Q: What are the two sequences?

A: The target is a transcription regulator protein from Sphingomonas: MTVARDAVSAGLRDFYLRTHRLLDGLMKDTGASFARARLLGYIHKEGPVRSTDIAESMAYAPRTVTVAIDALEREGLVRRDQDPADRRAKYISITDAGLAALCAAEPTKQRFVDSLYRALTDEEALQLARLIGKLNDRLEEIQAECAAEQAGSAG

The starting design is a 70-residue minibinder: SNYWPILNVQLSAMLLIDLLKDLDDETANRLYEEFKKDAIEFLRKKGVSDEEIEEVFDEIRKEFEESQAQ

Co-folded model of the target and the binder:
């Protein structure tokens, strides 16, 4: 049991990192970056957001987020807006140019995903989705348990 | 959340290295070294061994050098 759980955890970490590295290499010749596309995608979906939200949600080091947002802003792909109620609060939003850059990366990403999952039969893909779903459901339960404990037994 | 300290550093490095390729060598090297210092301190605080930290940064350094080489 412990050996199987260790193998799953190591496998998921390795798969995630290798996938990102390979996608980034595939996009290199087009002038795009998968790492940048991930960041722009998050900002598009969740924006306006603060840089601390980005660091937490995407598991990026805060210094890396600072460098990234500065670079994307210089390139015109995102903009910072000051919160009128709090001059220290800056929110980050995607621009039209940023959305265009995000969309330009999508065909390469889709081709890679399609190629990768040809390794699985339809049955294997459904099995994998079911198992991942069980773990995601368990994460939601754990999050609810944590929230209930912080609320002081609202029960 | 399933955030692991080593994965956090590896993902952060990938994004940073991509951003640094557009900067002059002096600025890129300075930002890389600042990231490396912070990341090593973070990993040590999380209990990652010096041997594993070295292995992680051997790979990251190679990626940075390749990114800067053209």
């Amino acid at each position: 049991m412990t050996v199987a759980r260790d193998a799953v955890s190591a496998g998921l970490r390795d798969f995630y990192l290798r996938t990102h590295r390979l996608l980034d290499g595939l996009m290199k010749d087009t002038g795009a970056s998968f790492a940048r596309a991930r960041l722009l995608g998050y900002i598009h979906k969740e924006g306006p957001v603060r840089s601390t939200d980005i660091a937490e949600s995407m598991a990026y080091a805060p210094r890396t987020v600072t460098v990234a947002i500065d670079a994307l802003e210089r390139e015109g792909l995102v903009r910072r807006d000051q919160d009128p109620a709090d001059r220290r609060a800056k929110y980050i939003s995607i621009t039209d140019a940023g959305l265009a850059a995000l969309c330009a990366a999508e065909p390469t990403k889709q081709r890679f995903v399609d190629s990768l999952y040809r390794a699985l039969t339809d049955e294997e893909a459904l099995q994998l989705a079911r198992l991942i779903g069980k773990l995601n459901d368990r994460l939601e339960e754990i999050q609810a348990e944590c929230a209930a404990e912080q609320a002081g037994s609202a029960g | 959340s399933n955030y692991w300290p080593i994965l956090n550093v590896q993902l952060s490095a990938m994004l940073l290295i991509d951003l640094l390729k557009d900067l002059d060598d002096e600025t890129a090297n300075r930002l890389y070294e600042e990231f490396k210092k912070d990341a090593i301190e973070f990993l040590r605080k999380k209990g990652v061994s010096d041997e594993e930290i070295e292995e992680v940064f051997d790979e990251i350094r190679k990626e940075f050098e390749e990114s800067q080489a053209q």

Q: Where do they meet?

A: The binder's first helix lies across the target's helices, touching Y16, L17 and H20 on one side and T64, V67 and A68 on the other, beside the target's A59–A61 loop. Target arginines, including R13, R21, R36 and R63, ring the site. All structures and outcomes here are computed, not measured.

Q: How does the binder replacement pair Y3Q/L7D compare with the starting design?

A: It falls short in predicted affinity. Y3 rests on the target's A59, and L7 on R13 and Y16. The variant has no reliable pose, but polar side chains plausibly cover these surfaces less well.

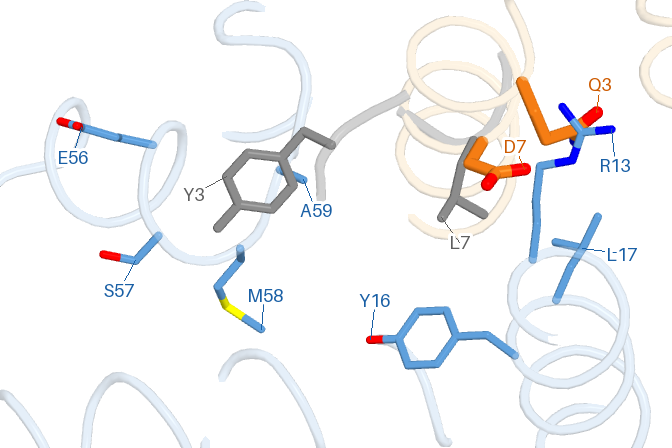
L7D and Y3Q laid onto the earlier pose near target R13, Y16 and A59, with old side chains gray, new ones orange and target residues blue. Here and below, any dashes link polar atoms that lie close in one sampled model; the text follows the consensus of the predictions, so the two can differ.

Q: Does S12V/L19E gain or lose affinity?

A: It loses predicted affinity, and its placement is uncertain. Valine cannot copy S12's side-chain hydrogen bond to the backbone of target A61, and glutamate puts a charge where L19 meets the nonpolar V67 and A68. Either could hurt.

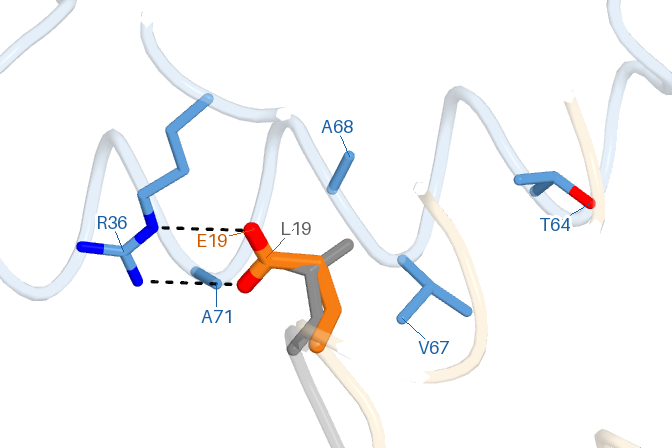
L19E beside target V67 and A68.

Q: Is L19F/L23Y a weaker or stronger partner?

A: Apparently neither, in the model. F19 gives up target V67, keeps A68 and reaches R36, A71 and L72. Y23 hydrogen-bonds to R74, which L23 only grazes. The added contacts bring no net benefit.

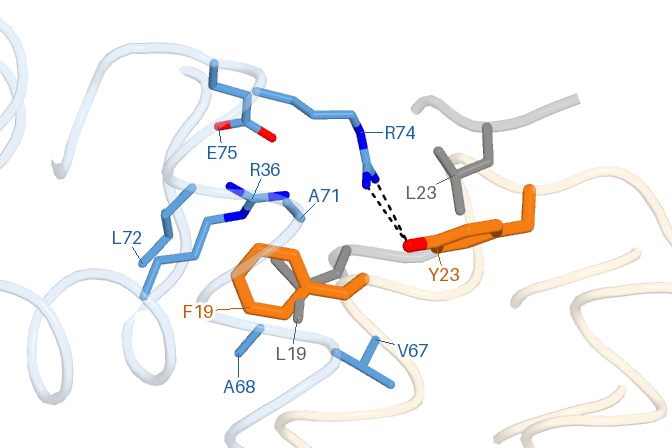
L19F and L23Y near target R36, A71 and R74.

Q: Is binding preserved, improved or reduced by L16V/L19F?

A: Reduced, by prediction, with no dependable pose. Since F19 is tolerated alongside Y23, suspicion falls on valine, which is shorter and less suited to a helix than the L16 covering target T64 and V67.

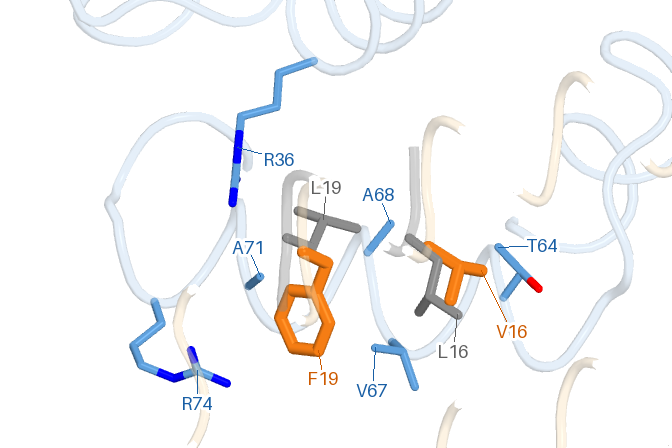
L19F and L16V near target T64, V67 and A68.

Q: Is Y3D/Q10E/L11Q a better binder?

A: Yes, it is predicted to be, and it becomes the current lead. Q11 trades leucine's contact with target Y16 for packing on Y60 and hydrogen bonds to the backbone of M58 and A59; an amide suits such exposed loop backbone. D3 loses the A59 contact, and E10 leaves L17 and just brushes R13. Both acids may suit the positive surroundings, so credit cannot be assigned.

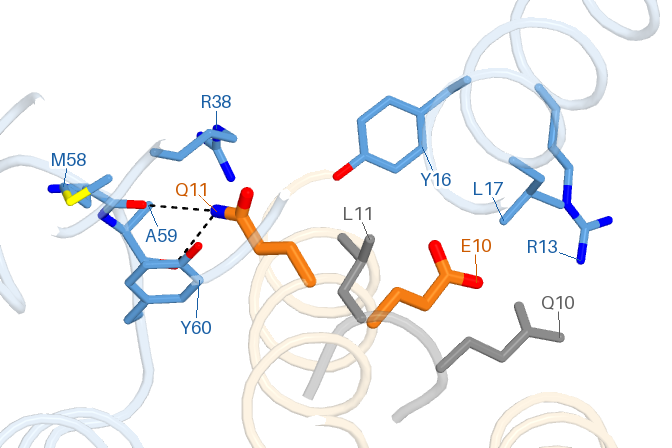
L11Q and Q10E near target R13, M58, A59 and Y60.

Q: How does L16V/D18Y compare with the current lead?

A: It falls far short in the prediction and cannot be placed reliably. Besides shortening L16 against target V67, it removes D18, which hydrogen-bonds to S33 and forms a salt bridge with R36. Neutral tyrosine cannot replace that charge pairing.

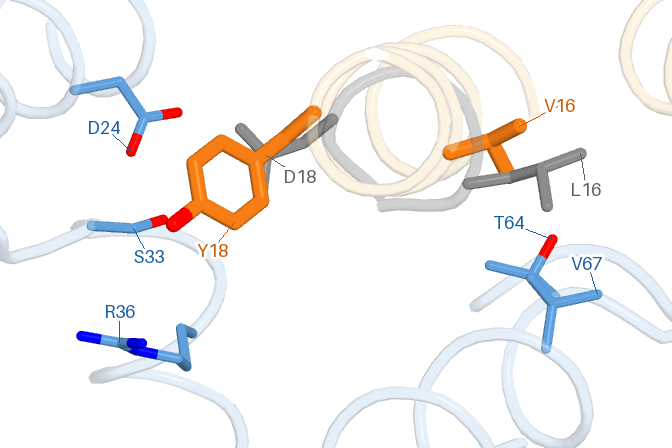
D18Y and L16V near target S33, R36 and V67.

Q: Does S12M/D38Q gain or lose?

A: It loses heavily in computed affinity, with its pose unresolved. Methionine probably fits poorly where S12 nestles against target A61 and T64, and glutamine lacks the charge D38 offers R63.

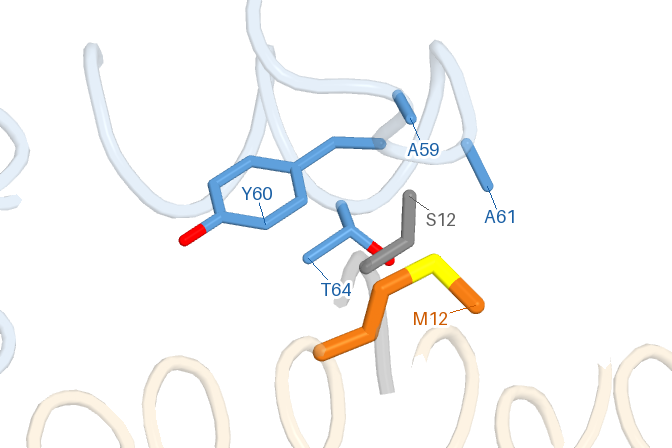
S12M beside target Y60, A61 and T64.

Q: Is L19S/E63W weaker or stronger?

A: Much stronger, the model suggests, so it is the current lead. S19 still touches target V67 and A68, while W63 swaps a salt bridge with R21 for packing against it. Elsewhere, binder D22 loses R36, but L15 gains L39, L16 gains T64, and S12 adds a backbone hydrogen bond to T64. The smaller residue at 19 may let the helix settle closer.

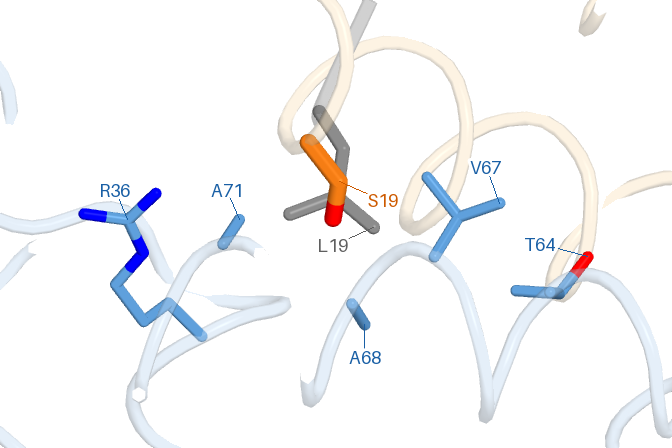
L19S beside target V67 and A68.

Q: What happens to binding with N8F/L15V/E34Y?

A: Predicted binding is greatly reduced. F8 lies along the target's A59–A61 loop but loses N8's hydrogen bond to the A59 backbone. V15 keeps Y60 and T64 but no longer reaches A35, L39 or A68, apparently underfilling that hydrophobic pocket. Y34 gives up the salt bridge with R63. All three may contribute.

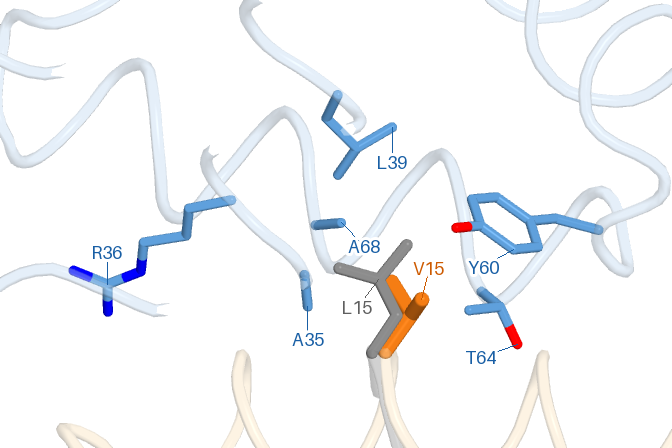
L15V among target A35, L39, Y60, T64 and A68.

Q: Is S12N/M14F a better binder?

A: Yes, by computation, and it takes over as the current lead. N12 keeps the hydrogen bond to target A61's backbone, hydrogen-bonds to T64 and adds packing on Y60. Where M14 touches only H20, F14's broad ring spans L17, H20 and R21. Either could explain the gain, which comes despite binder Q11 losing its bond to A59.

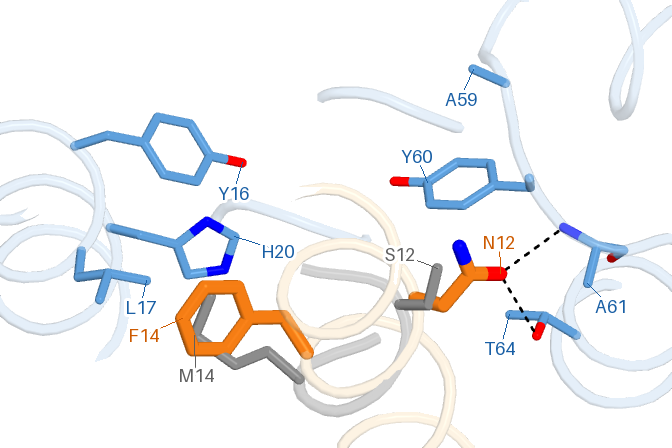
S12N and M14F near target L17, H20, Y60, A61 and T64.

Q: How does L15A/L23F/D38Y compare?

A: It ranks far below the current lead in predicted affinity, without a trustworthy pose. Alanine would leave L15's pocket largely empty, a likely cause. But D38's salt bridge to target R63 also goes, and F23 alters the contact with R74.

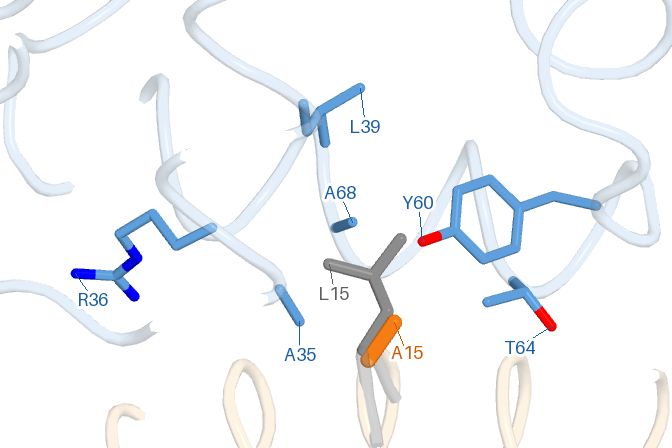
L15A laid onto the earlier pose among target A35, L39 and Y60.

Q: Does Q11Y/N12Y gain or lose?

A: It loses a great deal of predicted affinity, and no clear arrangement emerges. Q11 now only skims target Y16 and Y60, so the likelier problem is a bulky ring displacing N12's hydrogen bonds to A61 and T64.

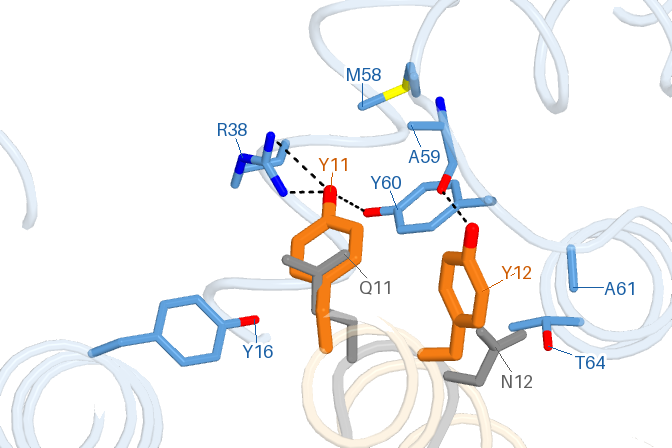
N12Y and Q11Y near target Y16, Y60, A61 and T64.

Q: Is E10K/D22S weaker or stronger?

A: Neither, as modelled, so the current lead stays. K10 keeps E10's packing on target L17 but loses its salt bridge to R13. S22 gives up D22's bridge to R74, while easing possible repulsion from E75. These outlying charge pairs seem dispensable.

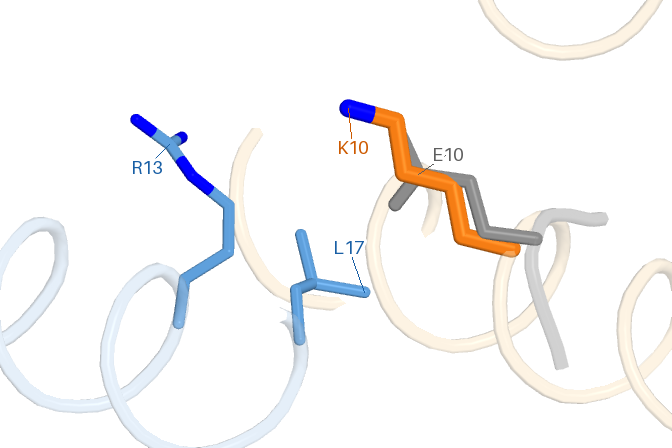
E10K beside target R13 and L17.

Q: Is binding preserved, improved or reduced by W63E/A69S?

A: Preserved, in the prediction, and the current lead stands. E63 restores the salt bridge to target R21 in place of tryptophan packing, and position 69 has no lasting contact either way. This suggests that L19S supplies most of the earlier L19S/E63W gain.

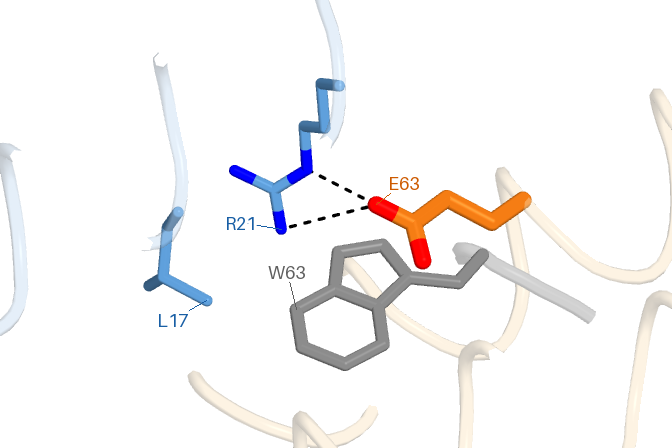
W63E near target L17 and R21.

Q: Is F14I/S19T a better binder?

A: No, it is predicted to be far poorer. I14 keeps target H20 but loses L17 and R21. T19 touches V67 and A68 as serine does, yet binder L16 loses T64, and D22 and L23 lose R74, with D22 switching to R36. The missing ring or threonine's extra methyl may shift the helix.

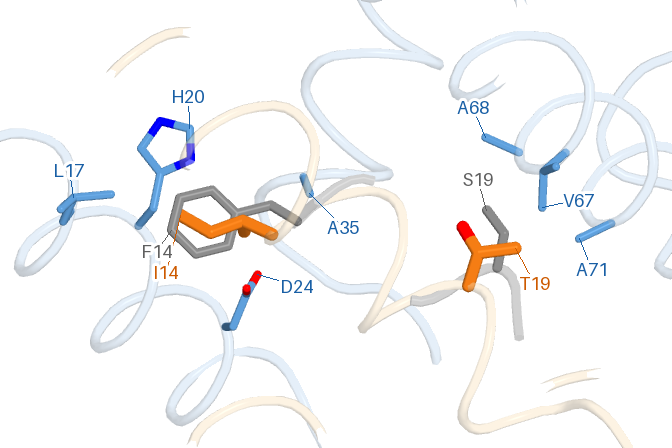
F14I and S19T near target L17, H20, V67 and A68.

Q: How does D18E/L20Y compare?

A: It falls well short in computed affinity. E18 still touches target S33 and R36, but without the hydrogen bond or salt bridge, suggesting that length matters as well as charge. Y20 makes fuller contact with V67 than L20 does, while binder L23 loses R74, so the tyrosine may share the blame.

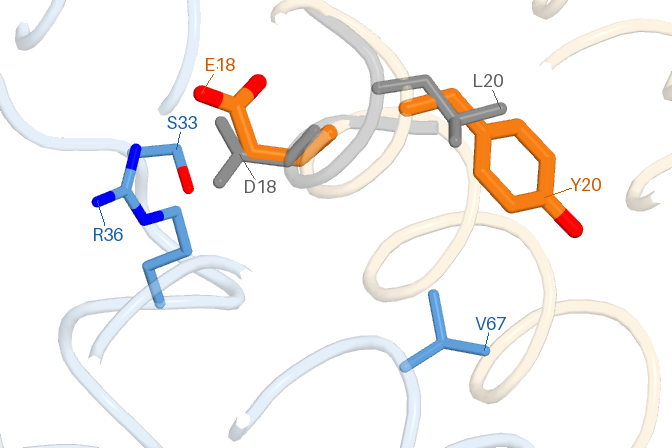
D18E and L20Y near target S33, R36 and V67.

Q: Does N8T/L16K gain or lose?

A: It loses predicted affinity. The shorter T8 drops the hydrogen bond to target A59's backbone. K16 still lies on T64 and V67, but brings a positive charge to a largely nonpolar patch near R63. A new salt bridge from binder D3 to R13 apparently does not compensate.

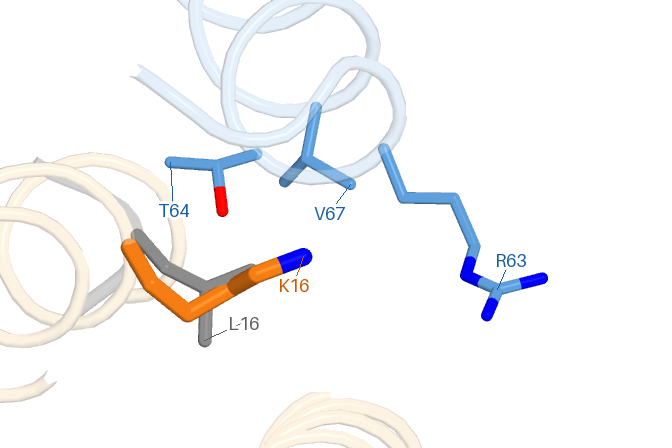
L16K beside target R63, T64 and V67.

Q: Is L7I/N12L weaker or stronger?

A: Much weaker, by prediction. I7 leaves target Y16 and hardly reaches Y60. L12 packs on Y60 and T64 like the similarly sized asparagine, but lacks its hydrogen bonds, suggesting that polarity matters here. Binder N8 also loses its bond to A59, and L15 loses Y60 and T64.

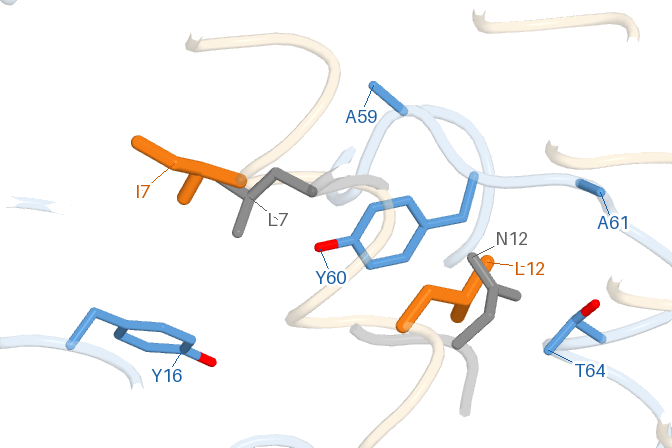
N12L and L7I near target Y16, Y60, A61 and T64.

Q: Which design is best overall?

A: The one carrying Y3D/Q10E/L11Q/S12N/M14F/L19S/E63W. It is predicted to bind far better than the start, with a confidently modelled interface: SNDWPILNVEQNAFLLIDSLKDLDDETANRLYEEFKKDAIEFLRKKGVSDEEIEEVFDEIRKWFEESQAQ

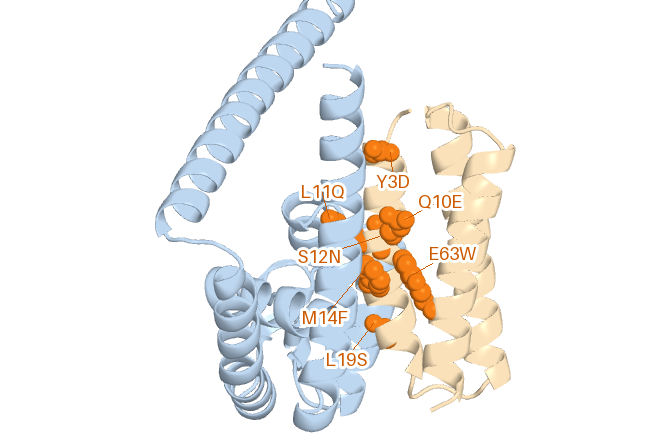
The final complex, with the target pale blue, the binder pale orange and side chains that differ from the start as orange spheres.

Q: What does this target want from a binder?

A: Replacements are tested in groups, so individual roles are inferred. The predictions favor a closely seated first helix: L15 filling the pocket formed by target A35, L39, Y60, T64 and A68, F14 across L17, H20 and R21, L16 on T64 and V67, L7 on Y16, and a small serine at 19.

They also favor well-placed polar groups: N8 and N12 bonding to the target's A59–A61 backbone, and D18 meeting S33 and R36. Binder E34 and D38 pair with R63 and seem worth keeping, while positions 10, 22 and 63 tolerate change.

The predictions disfavor bulky or nonpolar residues at 12, smaller ones at 15, valine or lysine at 16, and longer side chains at 18.